# Substitutions in a minibinder against an ArnR1-like winged helix-turn-helix protein

The surface covered by this binder was mostly helical, a stretch of leucines and isoleucines bordered by charged side chains. It belonged to an ArnR1-like winged helix-turn-helix domain-containing protein from Thermoprotei, and the 65-residue binder lay against it with its first two helices. All structures and binding effects here were predicted by a model, and none was an experimental finding.

Target sequence: MDKRSNSISIDLNVIFRILDVISDQQPHIVNEITAKAGLSKATAVKYIPLLELLGLVEIRGRKPKRVLITEKGLRIYTEMLKLYGLLGIQVP

Starting binder, the initial working design: DKEEEVEKEKRNLRRQMLRFVRAAIRLIKKNPGLSSKKIREIKRALRVLQELFPEIIEILEELFQ

Modelled complex:
């Protein structure tokens, strides 16, 4: 239906929103992340393995999987937040 | 199959990140009123992003020579 939304492509704002939810350094299950970040489950399932590949999150356990931000992930999140403020870009 | 999909998404993120970095540098160059302190803070933050994609440092060197 909505091909013009570009909802399928990787979006830096989506990465930031996931990191923002988990920035409290507590374990989060995927359903909690999608609800708090305003994402579909399909989007979260796509992006979370990417974040793990990049070393920004760690995935622990099974049924349910728990997502935890890494030290690298927290550094990247902090600098993205700083950049948004310094550049006058609205934080998503 | 899943590995191939993740590598495709990584390439997409790399492209978007590089585009974001170039746009940030253009904003700095088009705003002569930015303080040197704010410019230094922006440069430092952009350098941290090279931990994701090292190509970012090349863009910084090209655009801030």

1. The first mutant had tyrosine in place of Ala45 and lysine in place of Val48, both in binder helix 2. Both original residues touched target Glu79, and the alanine also met target Leu83. Applied to this binder, the pair yielded a looser predicted binder. The model could not place it reliably, and this mutant alone could not show which substitution was responsible.

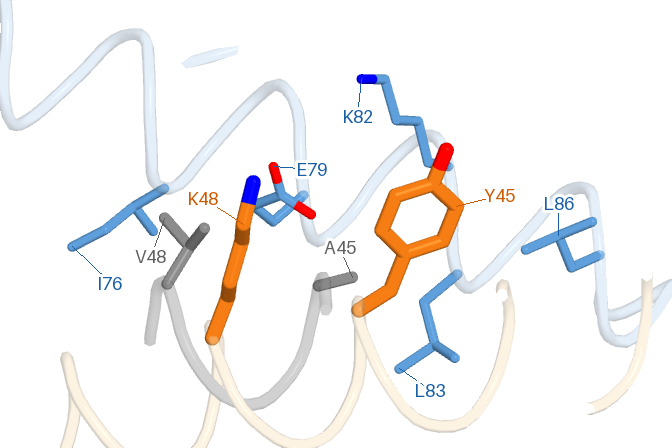
Tyrosine in place of Ala45 and lysine in place of Val48, with old side chains gray, new ones orange, and target residues including Glu79 and Leu83 blue. Each close-up shows one of several predicted models, with close polar atoms joined by dashes; the text goes by what most predictions agree on, which may be fewer bonds.

2. Next came isoleucine in place of Lys10 in helix 1 and tyrosine in place of Phe53 in a loop. The lysine lay against target Leu50, Leu53 and Leu54, while the phenylalanine grazed Leu54. With both substitutions, predicted binding ranked about level with the working design, which was retained. Neither new residue held a steady contact. The binder shifted, gaining hydrogen bonds from its Glu9 and Asn12 to the backbone of target Ile10 but losing packing on target Lys46, Leu53 and Ile76, changes that perhaps cancelled out.

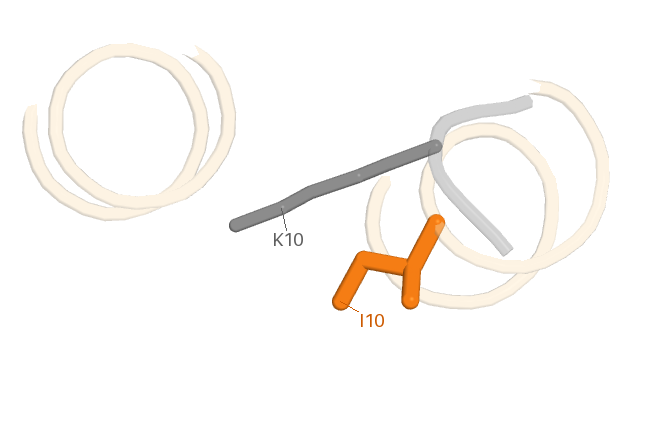
Isoleucine in place of Lys10, with the old binder laid onto the new pose.

3. This mutant had isoleucine in place of Gln16, a helix 1 residue that rested on target Asp11 and hydrogen-bonded to the backbone of target Asp11 and Leu12. Following the substitution, predicted binding was reduced. No dependable pose emerged, plausibly because an isoleucine side chain cannot supply those hydrogen bonds.

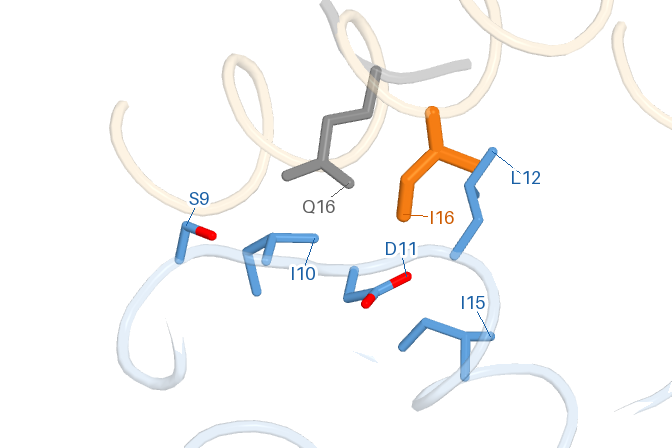
Isoleucine in place of Gln16, overlaid on the earlier pose near target Asp11 and Leu12.

4. Tryptophan in place of Ala24 in helix 1 was paired with leucine in place of Lys38 in helix 2. The original residues touched target Leu87 and Leu86, respectively. The model suggested that the pair left affinity far lower than before, and it found no convincing complex. An indole may have been too large for a spot occupied by a methyl group, although the leucine could also have contributed.

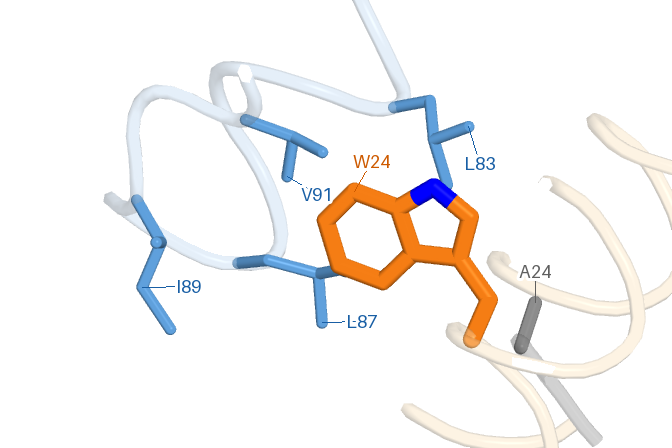
Tryptophan in place of Ala24, near target Leu83, Leu87 and Ile89.

5. Glutamate in place of Ile42 changed a helix 2 residue that sat against target Leu86 and Leu87. Taken alone, this mutant was expected to bind less tightly than the working design. Its placement was uncertain. The likely cost was stripping water from a carboxylate beside leucines that offered it no polar partner.

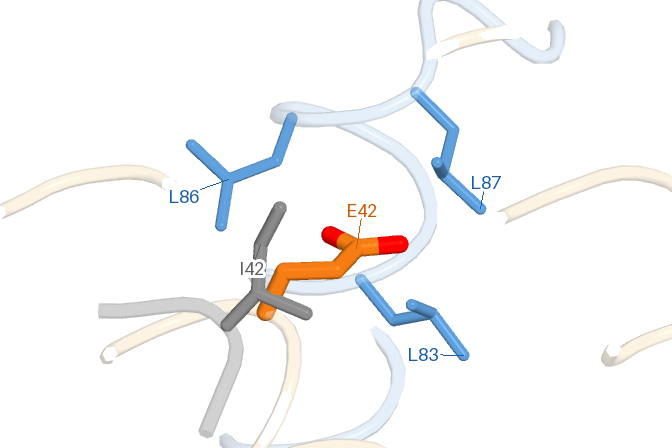
Glutamate in place of Ile42, near target Leu83, Leu86 and Leu87.

6. In helix 1, asparagine went in place of Glu9, which lay against target Lys46. This substitution yielded a tighter predicted binder and became the working design. Asn9 still touched the same lysine, so the contacts did not explain the gain. The glutamate had shown no salt bridge there, so its charge may have been contributing little.

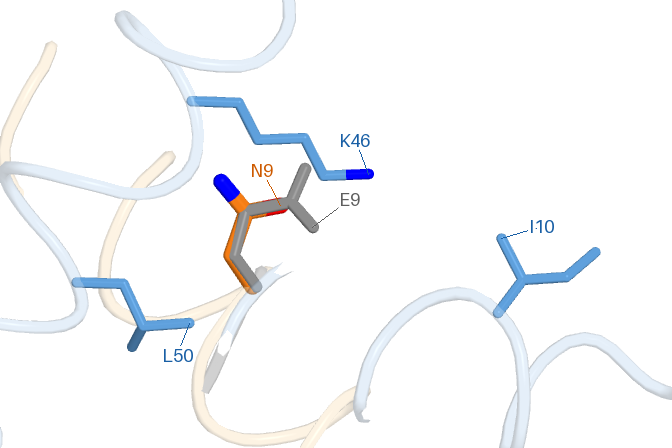
Asparagine in place of Glu9, near target Ile10, Lys46 and Leu50.

7. Tyrosine in place of Ala45 was then tried by itself, where the alanine met target Glu79 and Leu83. With it, predicted binding ranked far below the working design. The model settled on no pose. Here the tyrosine was enough to cause the loss, probably because helix 2 ran too close to the target to admit a ring.

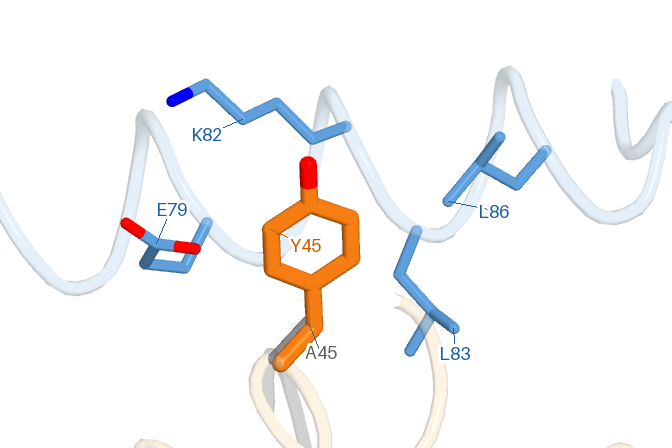
Tyrosine in place of Ala45, near target Glu79, Lys82, Leu83 and Leu86.

8. Tyrosine in place of Ala45 returned with aspartate in place of Glu55. The alanine touched target Glu79 and Leu83, whereas the glutamate, in helix 3, had no lasting target contact. Following these substitutions, modelled binding was greatly reduced. Again there was no reliable pose, and the tyrosine alone could have accounted for that.

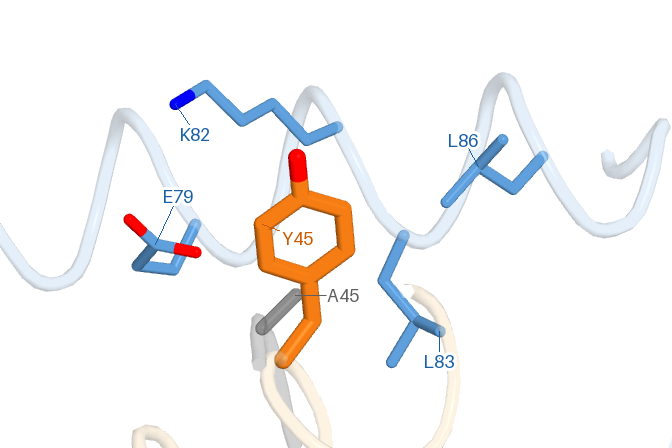
Target Glu79, Lys82, Leu83 and Leu86 around tyrosine in place of binder Ala45.

9. This mutant combined lysine in place of Leu13 with phenylalanine in place of Leu46. The first leucine, in helix 1, nestled among target Leu12, Ile15 and Leu50, and the second, in helix 2, met target Leu83. The model put affinity far lower than before and could not dock the mutant with confidence. A buried charge, an oversized ring or both could have been responsible.

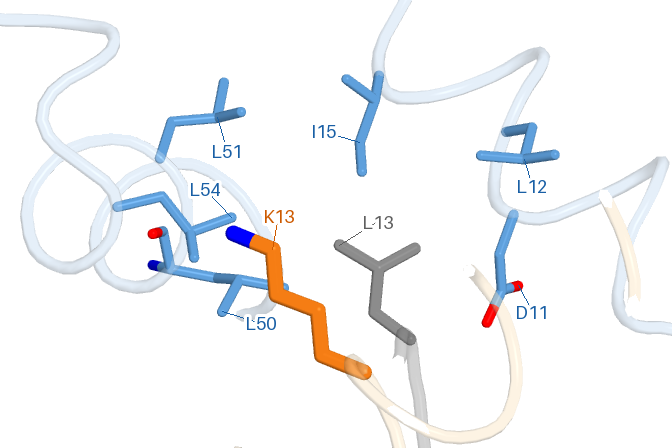
Lysine in place of Leu13, overlaid on the earlier pose near target Leu12, Ile15 and Leu50.

10. Tryptophan went in place of Val48, which rested on target Glu79 from helix 2. On its own, this substitution was predicted to make binding much less tight than in the working design. No clear binding arrangement remained, suggesting that a bulky, rigid ring fitted poorly at this charged border.

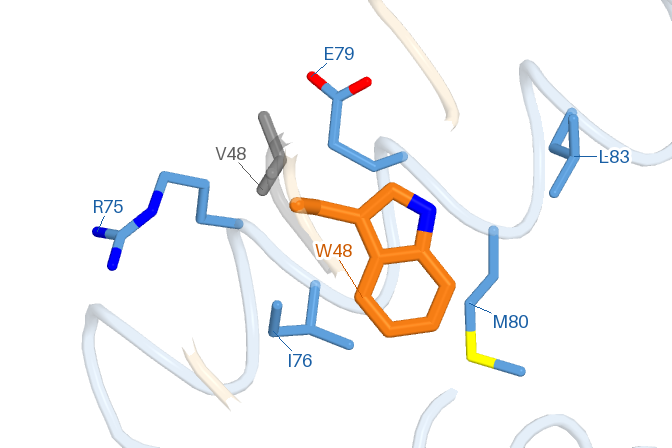
Tryptophan in place of Val48, near target Arg75, Ile76 and Glu79.

11. Lysine in place of Leu27 came with proline in place of Leu49. The former leucine touched target Leu87 from helix 1, and the latter touched target Ile76 and Leu83 from helix 2. Together the substitutions yielded a much looser predicted binder, with no trustworthy pose. Either was a plausible cause, since lysine brings charge to a nonpolar contact and proline interrupts a helix's backbone hydrogen bonds.

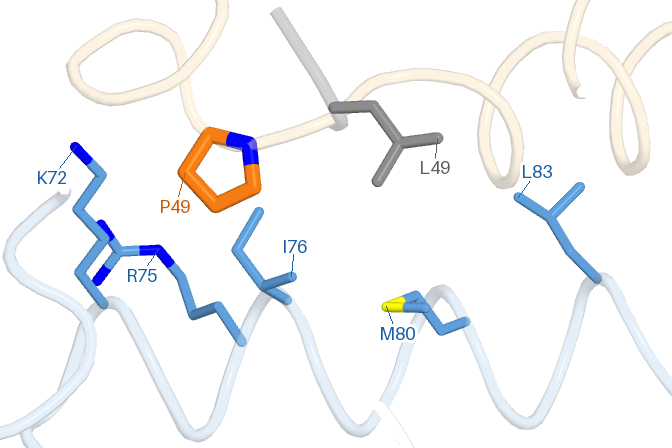
Proline in place of Leu49, overlaid on the earlier pose near target Ile76, Met80 and Leu83.

12. Arginine in place of Phe20 altered a helix 1 residue surrounded by target Leu12, Leu83, Leu87 and Ile89. With arginine, the binder was expected to rank far below the working design. The model could not position it, presumably because a charged group could not replace an aromatic ring in this hydrophobic cluster.

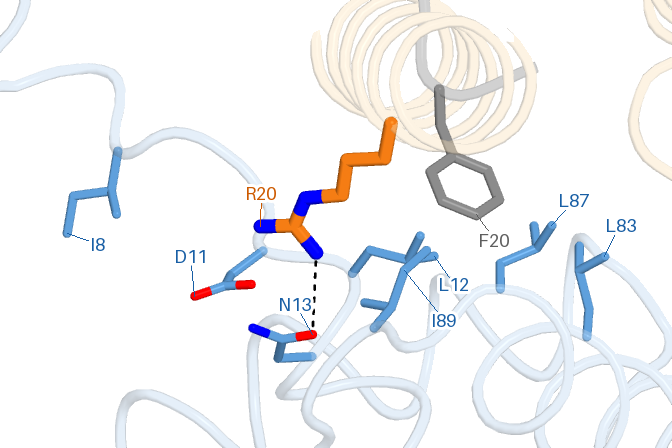
Arginine in place of Phe20, near target Leu12, Leu83, Leu87 and Ile89.

13. The next pair was phenylalanine in place of Lys10 and tryptophan in place of Glu41. The lysine lay along target Leu53 and Leu54, and the glutamate, in helix 2, just brushed target Leu86. Following the pair, computed binding was sharply reduced, and the pose was unresolved. Either ring may have crowded the interface, despite the nonpolar neighbours.

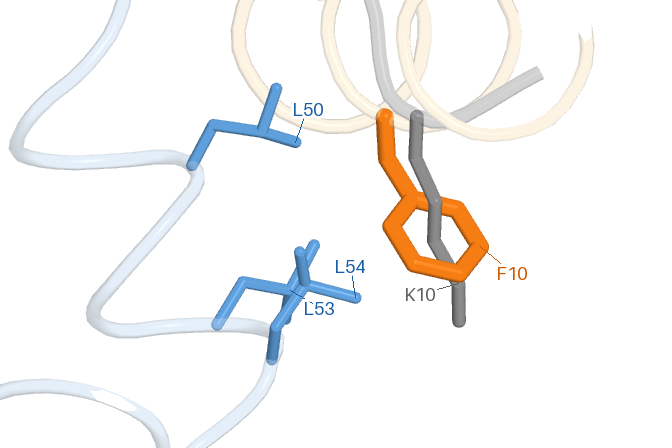
Phenylalanine in place of Lys10, near target Leu50, Leu53 and Leu54.

14. Arginine went in place of Lys38, which leaned on target Leu86 from helix 2. The model suggested that this left affinity lower than before. Arg38 kept both the positive charge and the contact with that leucine, so the contacts offered no clear reason.

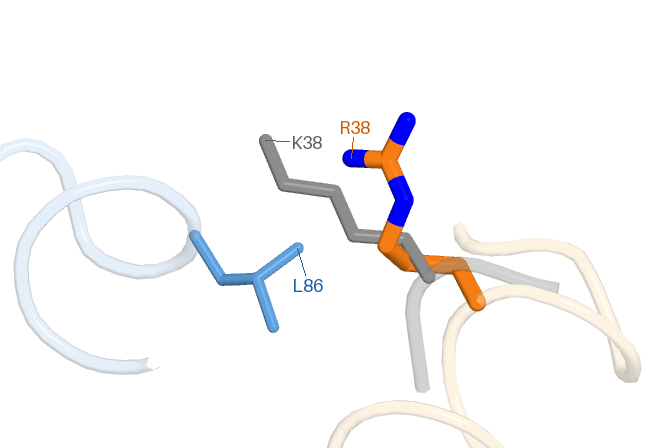
Arginine in place of Lys38, beside target Leu86.

15. This mutant had proline in place of Arg44, a helix 2 residue that formed a salt bridge with target Glu79 while sitting near the like charge of target Lys82. Taken alone, it was predicted to bind far less tightly than the working design. Pro44 made no stable contact, although binder Asn12 gained packing on target Ser9 and a hydrogen bond to the backbone of target Ile10. The lost salt bridge, strain in the helix or both probably outweighed those gains.

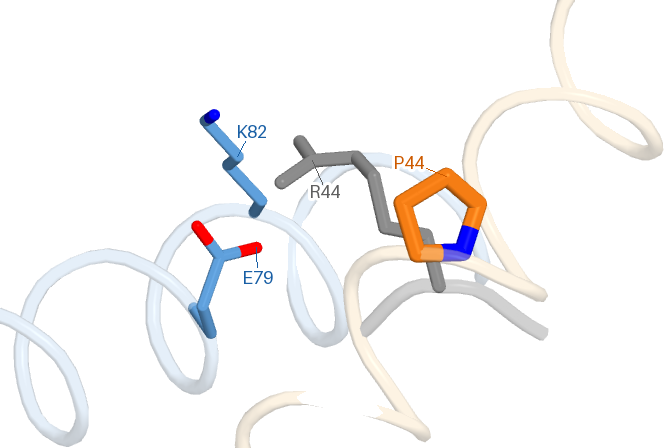
Proline in place of Arg44, near target Glu79 and Lys82.

16. Lysine in place of Val48 was now tried singly, where the valine touched target Glu79. Applied to this binder, it yielded a tighter predicted binder and joined Asn9 in the working design. Lys48 still lay on target Glu79, but the pose shifted. Binder Glu5 reached target Ser7, and binder Asn9 hydrogen-bonded to the backbone of target Ile8 and Ile10. Meanwhile binder Leu13 left target Leu50, and binder Met17 and Phe20 left target Leu12. A flexible, positive side chain probably suited the acidic neighbour better than valine or tryptophan did. In hindsight, tyrosine was the likelier problem in the first mutant.

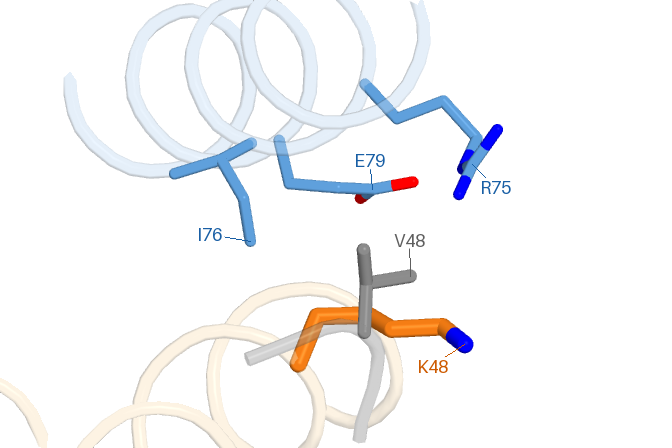
Lysine in place of Val48, near target Arg75, Ile76 and Glu79.

17. Methionine went in place of Ala24, which by now only skimmed target Leu87. With methionine, predicted binding ranked far below the working design, and no credible pose was found. Together with the earlier tryptophan mutant at this position, that suggested there was little spare room even where contact was light.

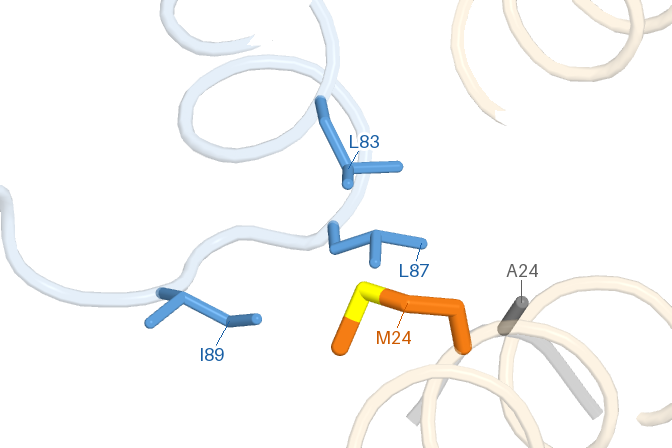
Methionine in place of Ala24, overlaid on the earlier pose near target Leu83, Leu87 and Ile89.

18. Alanine in place of Glu41 was combined with valine in place of Ile59. The glutamate grazed target Leu86, while the isoleucine, in helix 3, lay against target Leu50, Leu53 and Leu54. This mutant was expected to bind more tightly than the working design, and both substitutions were kept. Ala41 settled against target Leu86, and Val59 had no persistent target contact. The pose moved again, bringing binder Val6 onto target Pro49 and Leu53 and binder Asn9 back to target Lys46. Asn9 gave up its hydrogen bonds to the target backbone, and binder Glu5 left target Ser7. Removing a charge beside a leucine may have helped, as may shortening the helix 3 side chain, but neither was tested alone.

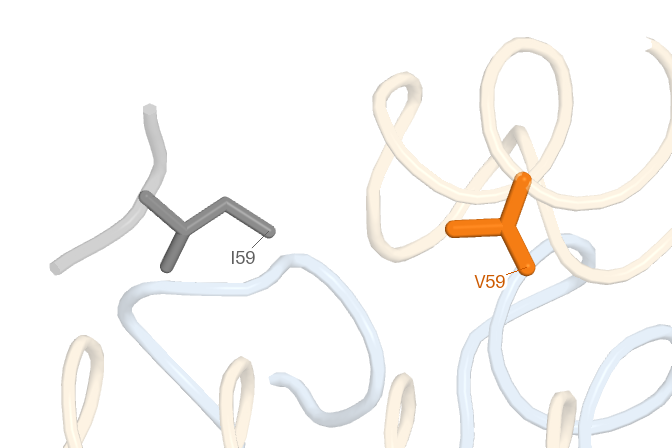
Valine in place of Ile59, with the old binder laid onto the new pose.

The best design overall carried asparagine in place of Glu9, alanine in place of Glu41, lysine in place of Val48 and valine in place of Ile59. Its predicted binding was far better than the starting binder's, and its interface was modelled with confidence.

Final sequence: DKEEEVEKNKRNLRRQMLRFVRAAIRLIKKNPGLSSKKIRAIKRALRKLQELFPEIIEVLEELFQ

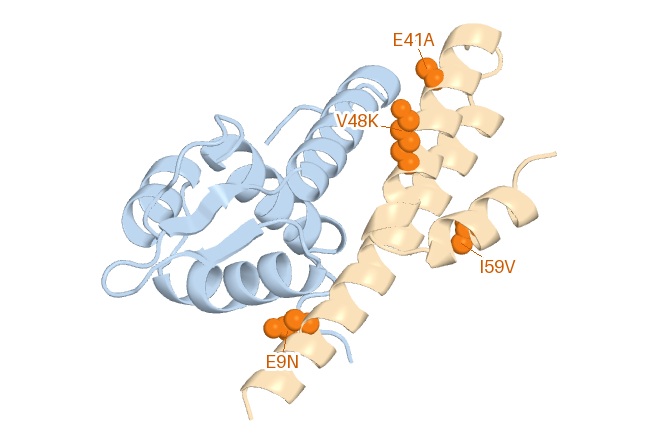
The whole final complex, with the target pale blue, the binder pale orange, and side chains that differ from the start as orange spheres.

The predictions favored a nonpolar centre for the interface. Binder Leu13 covered target Leu12, Ile15 and Leu50, binder Phe20 sat among target Leu12, Leu83, Leu87 and Ile89, and binder Ile42 met target Leu86 and Leu87. Binder leucines 27, 46, 49 and 52 extended that surface. Alanine was preferred over the larger residues tried at binder positions 24 and 45.

Around the border, the predictions favored polar side chains: a binder Gln16 that hydrogen-bonded to target Asp11, a neutral Asn9 beside target Lys46, and lysine over arginine at binder position 38. In the final complex, binder Lys48 formed a salt bridge with target Glu79 despite the nearby target Lys82, and binder Glu51, which was never varied, paired with target Arg75. Binder Ala41 and Val59 were supported only as a pair.

The predictions argued against charge at binder positions 20 and 42, bulk at 24 and 45, tryptophan at 48, isoleucine at 16 and proline at 44. Lysine at 13 or 27 and proline at 49 also looked worth avoiding, though that evidence came only from double mutants.